Editing a nanobody against a YafQ family toxin

The target was a YafQ family toxin from a type II toxin-antitoxin system of Actinomycetota, possibly one domain of the protein.

Target sequence: MLRVAYTAKFQRDVKRLKKKHYDLGPLEALIDLVAQNTPEALEELRRRHNMHDLKGEWSGSRECHVANAGDWLVIWRDEDTFVIFQRTGSHDDLFR

Starting nanobody: QVQLQESGGGLVQAGGSLRLSCAASERTFSEYFMGWFRQAPGREREFLAQIDKSGRDTYYAESVKDRTTISRDNAKNTVYLEMNNLNADDTGIYFCAARKIDLSSSGPIKFYWGQGTQVTVSS

Structure prediction before any mutation:
């Protein structure tokens, strides 16, 4: 299981979601899958969470959807034995 | 800190079934992802199964997927492991494990381990 880090922006995003009364359980489950880094967890992320690589200014980062519906994304970067969660929220929150 | 206690181990016949329980001492049990691991003599601790906080999503090691079921009862603060068609290779110490995602704290995801329960499969 990989070590996890949260950027200051990610932590501010989480606080914003708490203020909007989001259930953070699905986010925690997604973080757990990313940190597992097993073939099974990665396949789950691809199939059920639409995991893909980002481009442009986000090159080197990955994105997936937290819920199977709605506009809730997570962006992170892999660093060998370490994963850094960068942002979470709606498309407008992240790409405005 | 959660404390975990496994039960249900012992001697079982080959071809038989195993039913393990793991009781948690903490009222926040529903905040934990739960798993089962085992360790055979002279081998590394091996992942068997895990279950999310809600009990809906389960994941199994491929080697035991067809004969293993993990479940949980959050009202009883307990996680269960059932394993069928046992053989000698299933002999070992079985551990339950808990982990919690703390969104405010970077670092390793901390595992909390039970003391383990011995399972011996007679051939």
């Amino acid at each position: 299981m990989l070590r996890v880090a949260y950027t200051a922006k990610f932590q501010r995003d989480v606080k914003r979601l708490k203020k909007k009364h989001y259930d953070l359980g699905p986010l925690e489950a997604l973080i757990d899958l990313v940190a597992q880094n097993t073939p099974e967890a990665l396949e789950e992320l691809r199939r059920r969470h639409n995991m893909h690589d980002l481009k442009g200014e986000w090159s080197g980062s990955r994105e997936c959807h937290v819920a199977n519906a709605g506009d809730w994304l997570v962006i992170w970067r892999d660093e060998d034995t370490f994963v850094i969660f960068q942002r979470t929220g709606s498309h407008d929150d992240l790409f405005r | 800190q959660v404390q975990l206690q496994e039960s249900g181990g012992g001697l079982v016949q080959a071809g038989g079934s195993l039913r393990l329980s793991c009781a948690a001492s903490e009222r926040t049990f529903s905040e934990y992802f739960m798993g089962w691991f085992r360790q055979a003599p002279g081998r590394e601790r091996e992942f068997l199964a895990q279950i999310d906080k809600s009990g809906r999503d389960t994941y199994y090691a491929e080697s035991v997927k067809d004969r293993t079921t993990i479940s949980r009862d959050n009202a009883k603060n307990t996680v269960y492991l059932e394993m069928n068609n046992l053989n000698a290779d299933d002999t070992g110490i079985y551990f339950c494990a808990a982990r919690k995602i703390d969104l405010s704290s970077s670092g390793p995801i901390k595992f909390y381990w039970g003391q383990g329960t011995q399972v011996t499969v007679s051939s």

Residues were numbered sequentially along each chain, not by an antibody scheme. Nothing was measured experimentally: structures and binding effects alike were computational predictions.

The starting nanobody laid its CDR3 loop along the target's first strand, Arg3 to Tyr6, and against the helix carrying Leu24 to Gln36. CDR1 met the same helix, while CDR2 reached on to the next, at Glu44 and Arg48. Each mutant was made from, and compared with, the best design so far, called the parent sequence.

The first mutant combined I101P, L103F and S106T in CDR3. Ile101 had touched the target's Glu28, Ile31 and Asp32, Leu103 its Tyr6, Leu24 and Glu28, and Ser106 its Ala5 and Tyr6 backbone. Against the parent sequence, this mutant ranked far lower for predicted binding. It could not be placed reliably on the target. Proline may have distorted the loop, but no edit could be singled out.

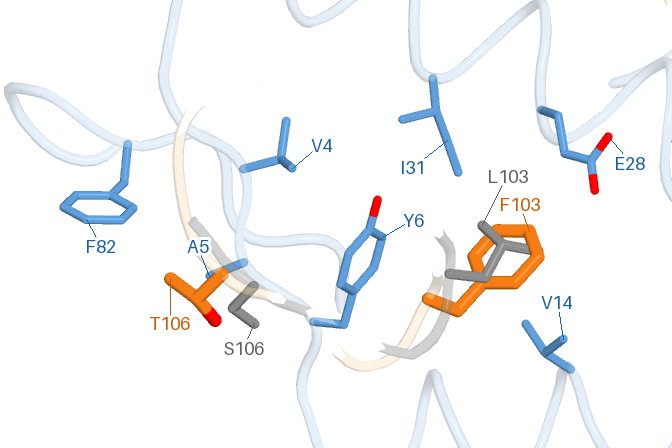
L103F and S106T near target Val4, Ala5, Tyr6, Glu28 and Ile31, with old side chains gray, new ones orange and target residues blue. Only one of the repeated predictions is pictured each time, with dashes for its possible hydrogen bonds; a bond that most other predictions lack is treated as absent in the text.

Next came D52E in CDR2, with R99W and F111H in CDR3. Asp52 had no steady contact, Arg99 touched the target's Met1 and formed a salt bridge with its Asp32, and Phe111 lay against Met1. After these edits, the binder showed a large gain in predicted affinity, and all three were kept. Trp99 rested against Asp32 and hydrogen-bonded to it, His111 stayed at Met1, and Glu52 remained free. Tryptophan can offer both a broad surface and a hydrogen-bond donor, though the credit belonged to the set.

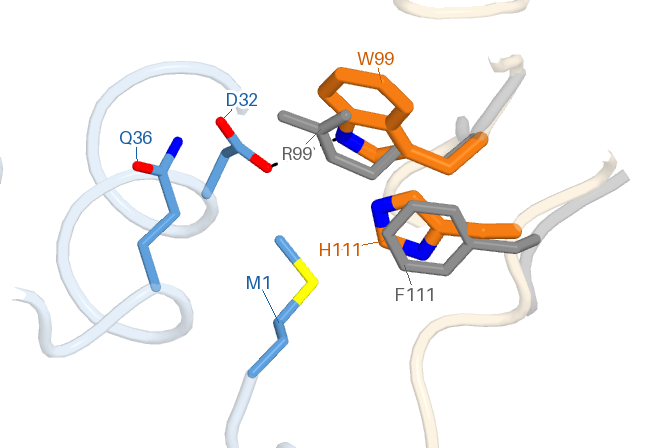
R99W and F111H beside target Met1, Asp32 and Gln36.

Q50P replaced a CDR2 glutamine that hydrogen-bonded to the target's Asp32 and Gln36. The mutant gained modelled affinity and became the parent sequence. Pro50 made no steady contact, and the binder's Leu103 left target Tyr6, but framework Phe47 now met target Gln36 and Glu52 met target Ala29. The binder's Arg56 also came near the like-charged target Arg48. A closer fit of neighboring residues may have outweighed the lost bonds.

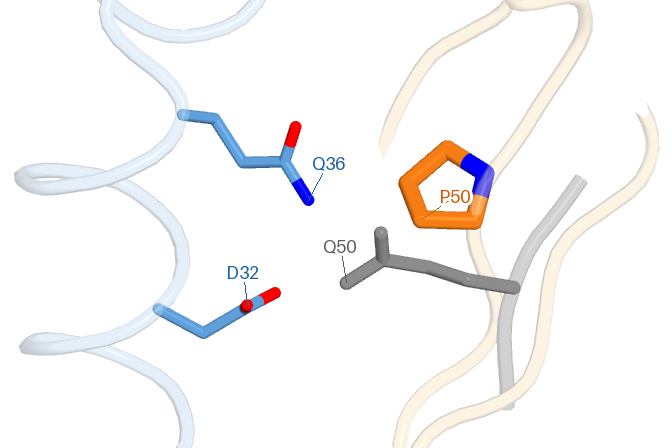
Q50P beside target Asp32 and Gln36.

P108V changed a CDR3 proline lying against the target's Arg3. According to the prediction, it made the binder no better or worse at holding the target, and the parent sequence stood. Valine kept the contact, suggesting that proline's ring was dispensable.

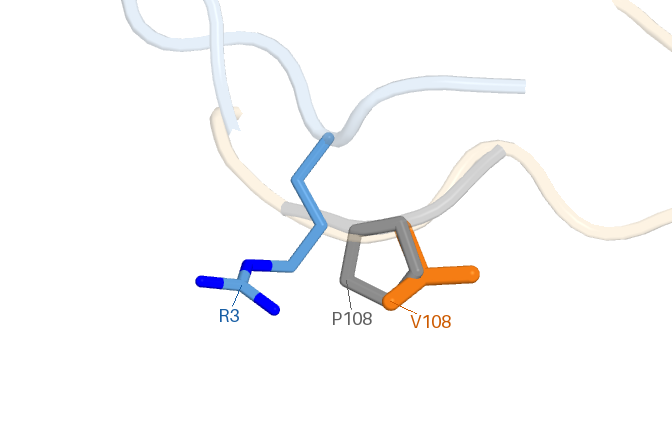
P108V beside target Arg3.

E52I swapped the glutamate touching the target's Ala29 for a branched hydrophobic residue. Binding dropped sharply in the model. Ile52 made no steady contact, and the binder's Tyr59 lost a hydrogen bond to target Thr38, hinting at a wider shift in CDR2.

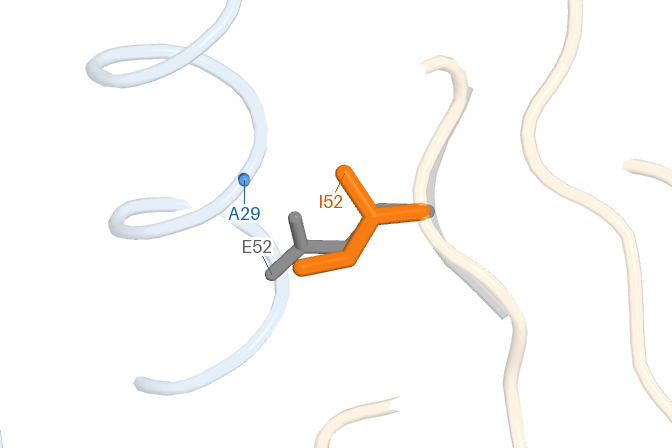
E52I near target Ala29.

S106Y enlarged the serine that touched the target's Ala5 and hydrogen-bonded to its Tyr6 backbone. Compared with the parent sequence, the mutant ranked lower for computed binding. Tyr106 kept Ala5 but lost the bond, and the binder's Leu103 moved from target Leu24 to Tyr6. The long side chain probably could not put its hydroxyl where serine had.

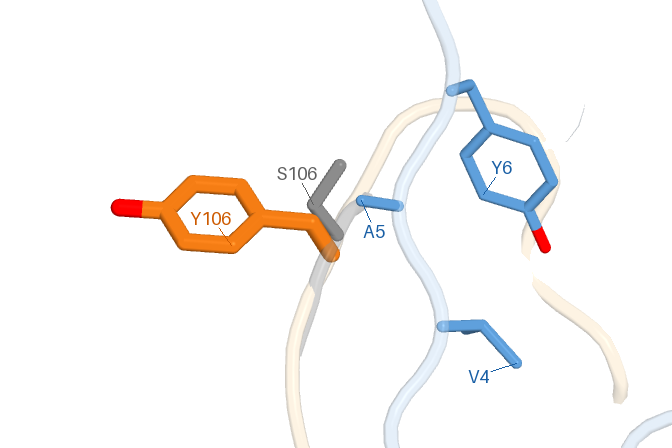
S106Y beside target Val4, Ala5 and Tyr6.

I101A, G107V and H111L were made together in CDR3. Ile101 had lain against the target's helix, Gly107 had paired backbone to backbone with target Val4, and His111 had touched target Met1. The edits brought a large loss of predicted affinity. No dependable binding position emerged. Lost helix contact or crowding at the strand could have been responsible.

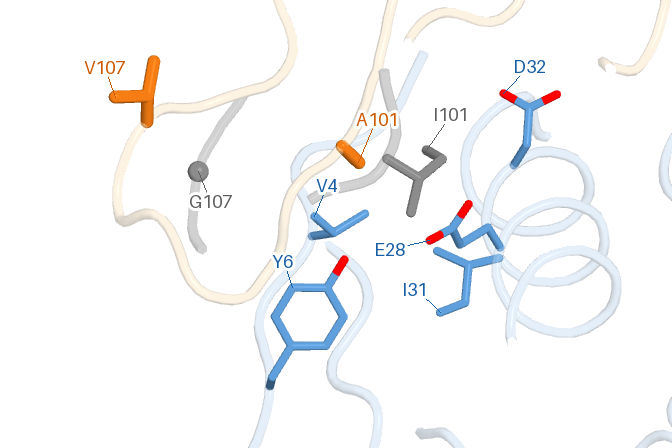
I101A and G107V, laid onto the earlier design's pose, with target Val4, Tyr6, Glu28, Ile31 and Asp32.

I109S put a small polar residue where a CDR3 isoleucine had covered the target's Met1 and Val4. The mutant lost modelled affinity. Ser109 only grazed Met1, and although the binder's Leu103 reached target Leu27, this apparently did not replace the lost hydrophobic cover.

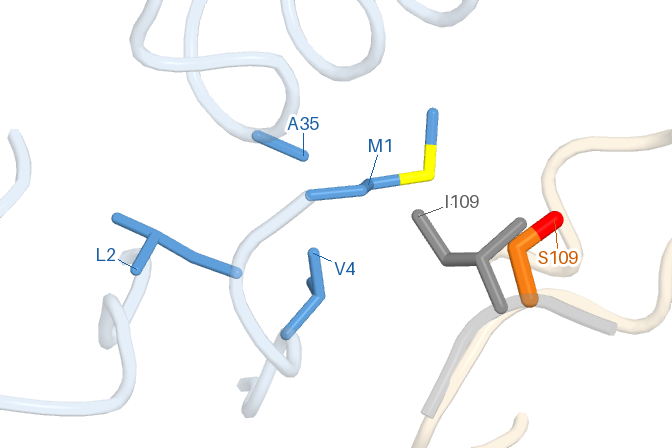
I109S near target Met1, Leu2, Val4 and Ala35.

I101A was then made alone, shortening the side chain that met the target's Glu28, Ile31 and Asp32. By the prediction, it left the binder much worse at holding the target. Again the complex was uncertain. This edit sufficed for a large loss, suggesting that isoleucine's bulk anchored CDR3 on the helix.

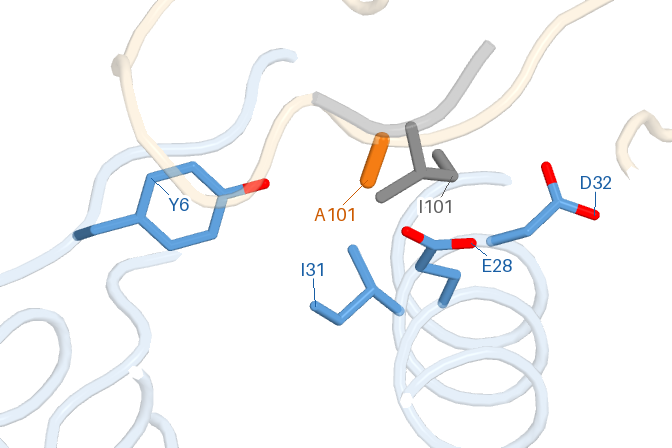
I101A with target Tyr6, Glu28, Ile31 and Asp32.

I101R gave the same position, between the target's acidic Glu28 and Asp32, a positive charge. Modelled binding fell steeply. Arg101 formed a salt bridge with Asp32 but gave up Glu28 and Ile31, while the binder's Leu103 gained target Leu27. As with alanine, the likely cost was the lost hydrophobic fit, which charge pairing did not repay.

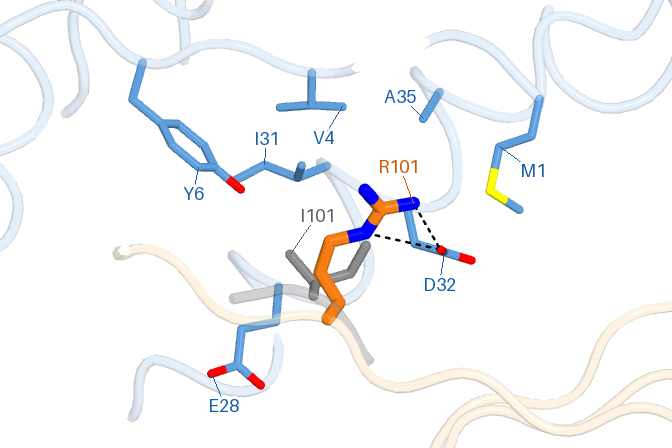
I101R with nearby target residues, including Glu28, Ile31 and Asp32.

P108K placed a lysine where proline touched the target's Arg3. The mutant ranked about level with the parent sequence for predicted binding and was not kept. Lys108 scarcely reached Arg3, and the binder's Pro50 picked up target Gln36. With valine also tolerated, this side chain seemed to contribute little.

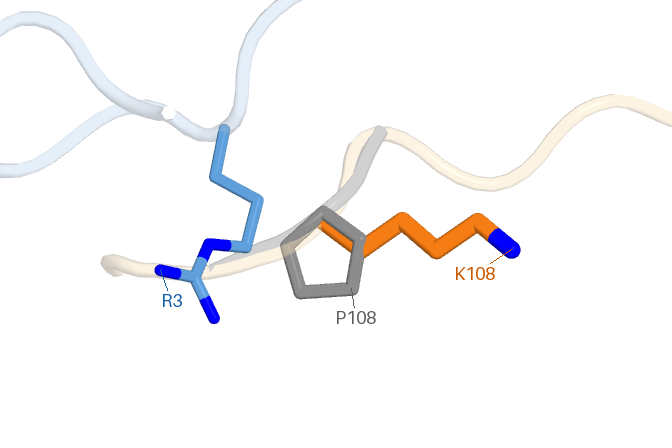
P108K beside target Arg3.

Y59W enlarged a CDR2 tyrosine that touched the target's Leu33, Glu40 and Ala41 and hydrogen-bonded to its Thr38. After this edit, the binder showed a gain in computed affinity, giving a new parent sequence. Trp59 left Leu33, lay across Gln36, Thr38, Glu40 and Ala41, and hydrogen-bonded to Gln36, which the binder's Pro50 also touched. The wider ring probably suited this junction between helices, covering it while still donating a bond.

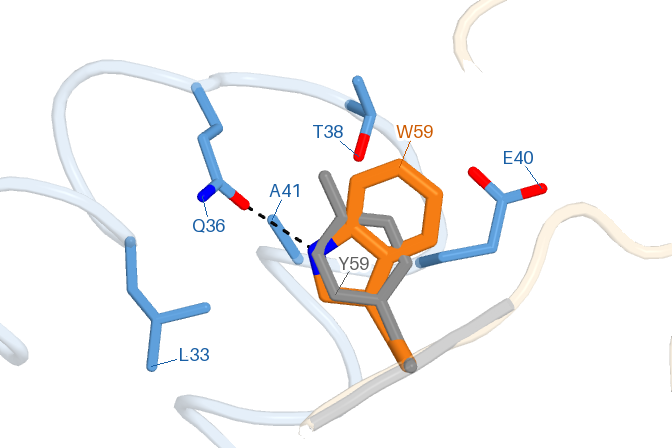
Y59W with target Leu33, Gln36, Thr38, Glu40 and Ala41.

F33Y added a hydroxyl to the CDR1 ring resting on the target's Glu28, Ala29 and Asp32. The mutant lost predicted affinity. Tyr33 kept those contacts and hydrogen-bonded to Glu28 and the Ala29 backbone, but the binder's Glu52 lost Ala29 and its Leu103 lost Glu28. The new bonds may have come at the price of displacing neighbors.

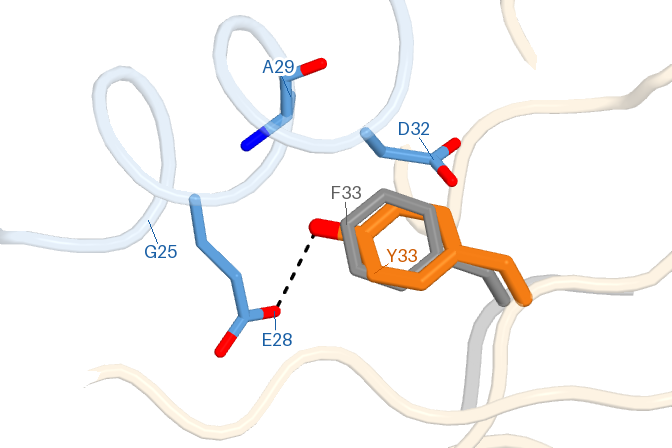
F33Y with target Gly25, Glu28, Ala29 and Asp32.

E52S put a short, neutral residue in place of the glutamate at the target's Ala29. According to the prediction, the binder became far worse at holding the target. Ser52 had no steady contact, and the binder's Arg56 and Thr58 both lost target Glu44, with Arg56 also leaving Arg48. Since isoleucine had fared similarly, the acidic side chain may have helped organize CDR2; its small direct contact hardly explained such losses.

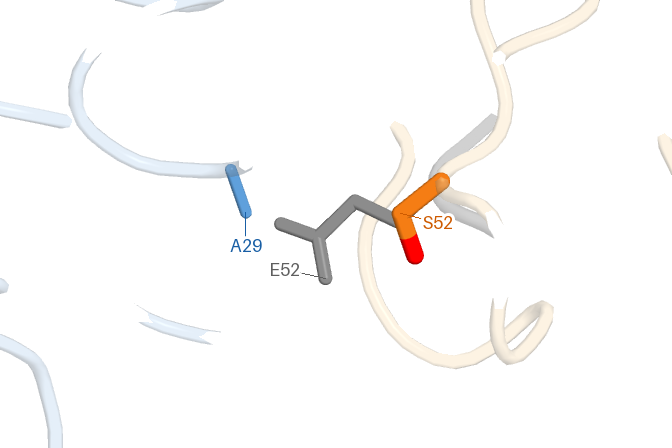
E52S near target Ala29.

R56H replaced a CDR2 arginine that formed a salt bridge with the target's Glu44 but sat near its Arg48. Binding held steady in the model, and the parent sequence remained. His56 made no lasting contact, so losing an attraction and a repulsion together may have cancelled out.

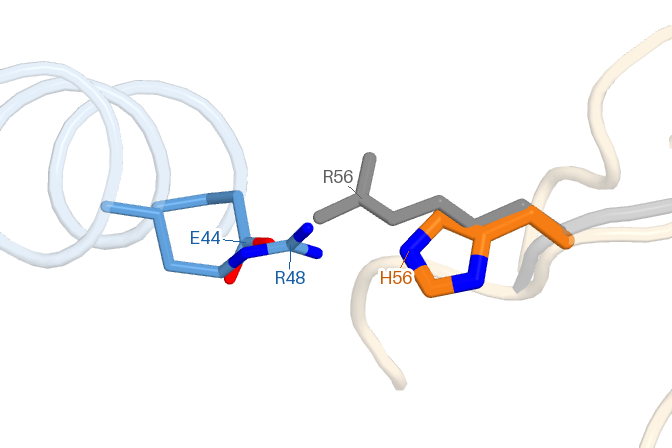
R56H near target Glu44 and Arg48.

T58R lengthened a CDR2 threonine that touched the target's Glu44. Set against the parent sequence, the mutant ranked far lower for predicted binding. Arg58 found no steady partner. The binder's Trp59 gained target Leu33 and Glu44, while Pro50 lost Gln36, Glu52 lost Ala29 and Arg56 lost its salt bridge. The long side chain apparently unseated CDR2 instead of pairing with the nearby acid.

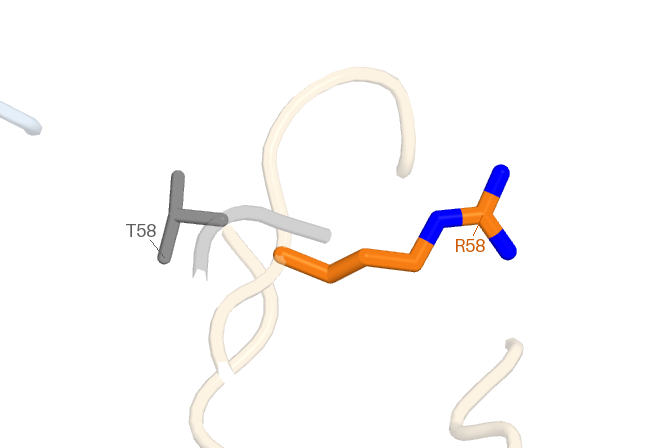
T58R, with the old binder laid onto the new pose and no target residue close enough to be drawn.

L103M exchanged the CDR3 leucine at the target's Leu24 and Glu28 for a more flexible side chain. The mutant showed roughly the same computed affinity and was not kept. Met103 touched the target's Tyr6, Val14, Leu24, Leu27 and Ile31, with a backbone hydrogen bond to Gln11, but the binder's Asp102 lost its backbone bond to Tyr6. That loss may have offset the wider contact.

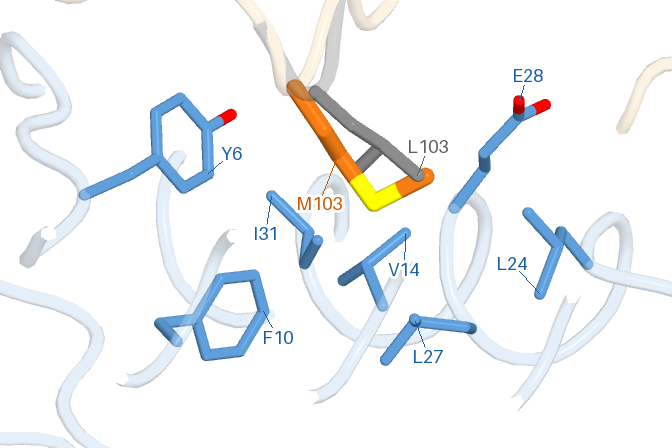
L103M among target Tyr6, Phe10, Val14, Leu24, Leu27, Glu28 and Ile31.

L103V shortened the same leucine at the target's Leu24 and Glu28. The mutant kept about the same predicted affinity, and the parent sequence stood. Val103 touched only target Tyr6, Asp102 again lost its bond, and Arg56 lost its salt bridge. With methionine and valine both tolerated, the extent of contact here seemed to matter little.

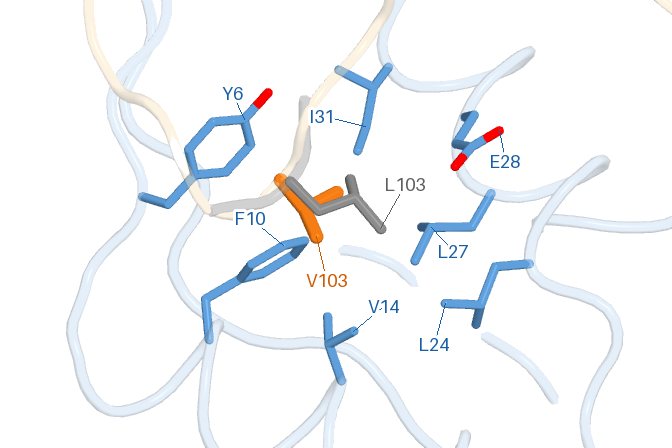
L103V among target Tyr6, Phe10, Val14, Leu24, Leu27, Glu28 and Ile31.

The best design overall carried Q50P, D52E, Y59W, R99W and F111H. It ranked far above the start for predicted binding, and its interface was modelled with confidence.

Final nanobody: QVQLQESGGGLVQAGGSLRLSCAASERTFSEYFMGWFRQAPGREREFLAPIEKSGRDTWYAESVKDRTTISRDNAKNTVYLEMNNLNADDTGIYFCAAWKIDLSSSGPIKHYWGQGTQVTVSS

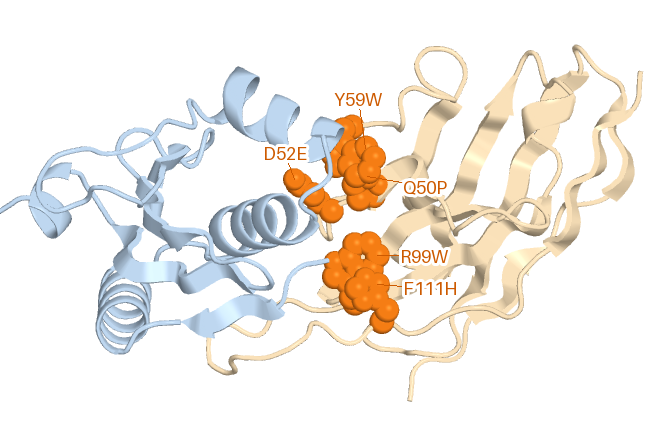
The final complex, with the target pale blue, the binder pale orange and side chains that differ from the start as orange spheres.

The predictions favored a binder that gripped both the target's first strand and the helix around Glu28 to Asp32. On the helix, they favored hydrophobic Ile101 and the plain ring of Phe33, with Trp99 at Asp32 as part of a set that included His111. Along the strand, they favored small Ser106 bonding to the Tyr6 backbone and hydrophobic Ile109 over Val4, while Gly107 supplied backbone pairing. In CDR2, they favored Pro50, acidic Glu52, compact Thr58 and the broad ring of Trp59 at the target's Gln36 to Ala41. Binder positions 56, 103 and 108 tolerated the substitutions tried.

The predictions argued against shrinking Ile101 or Ile109, putting a bulky ring at 106, or removing the acid at 52. They also disfavored arginine at 58 or 101 and tyrosine at 33: despite the target's acidic surface, added charges and hydrogen bonds did not help where they disturbed the existing fit.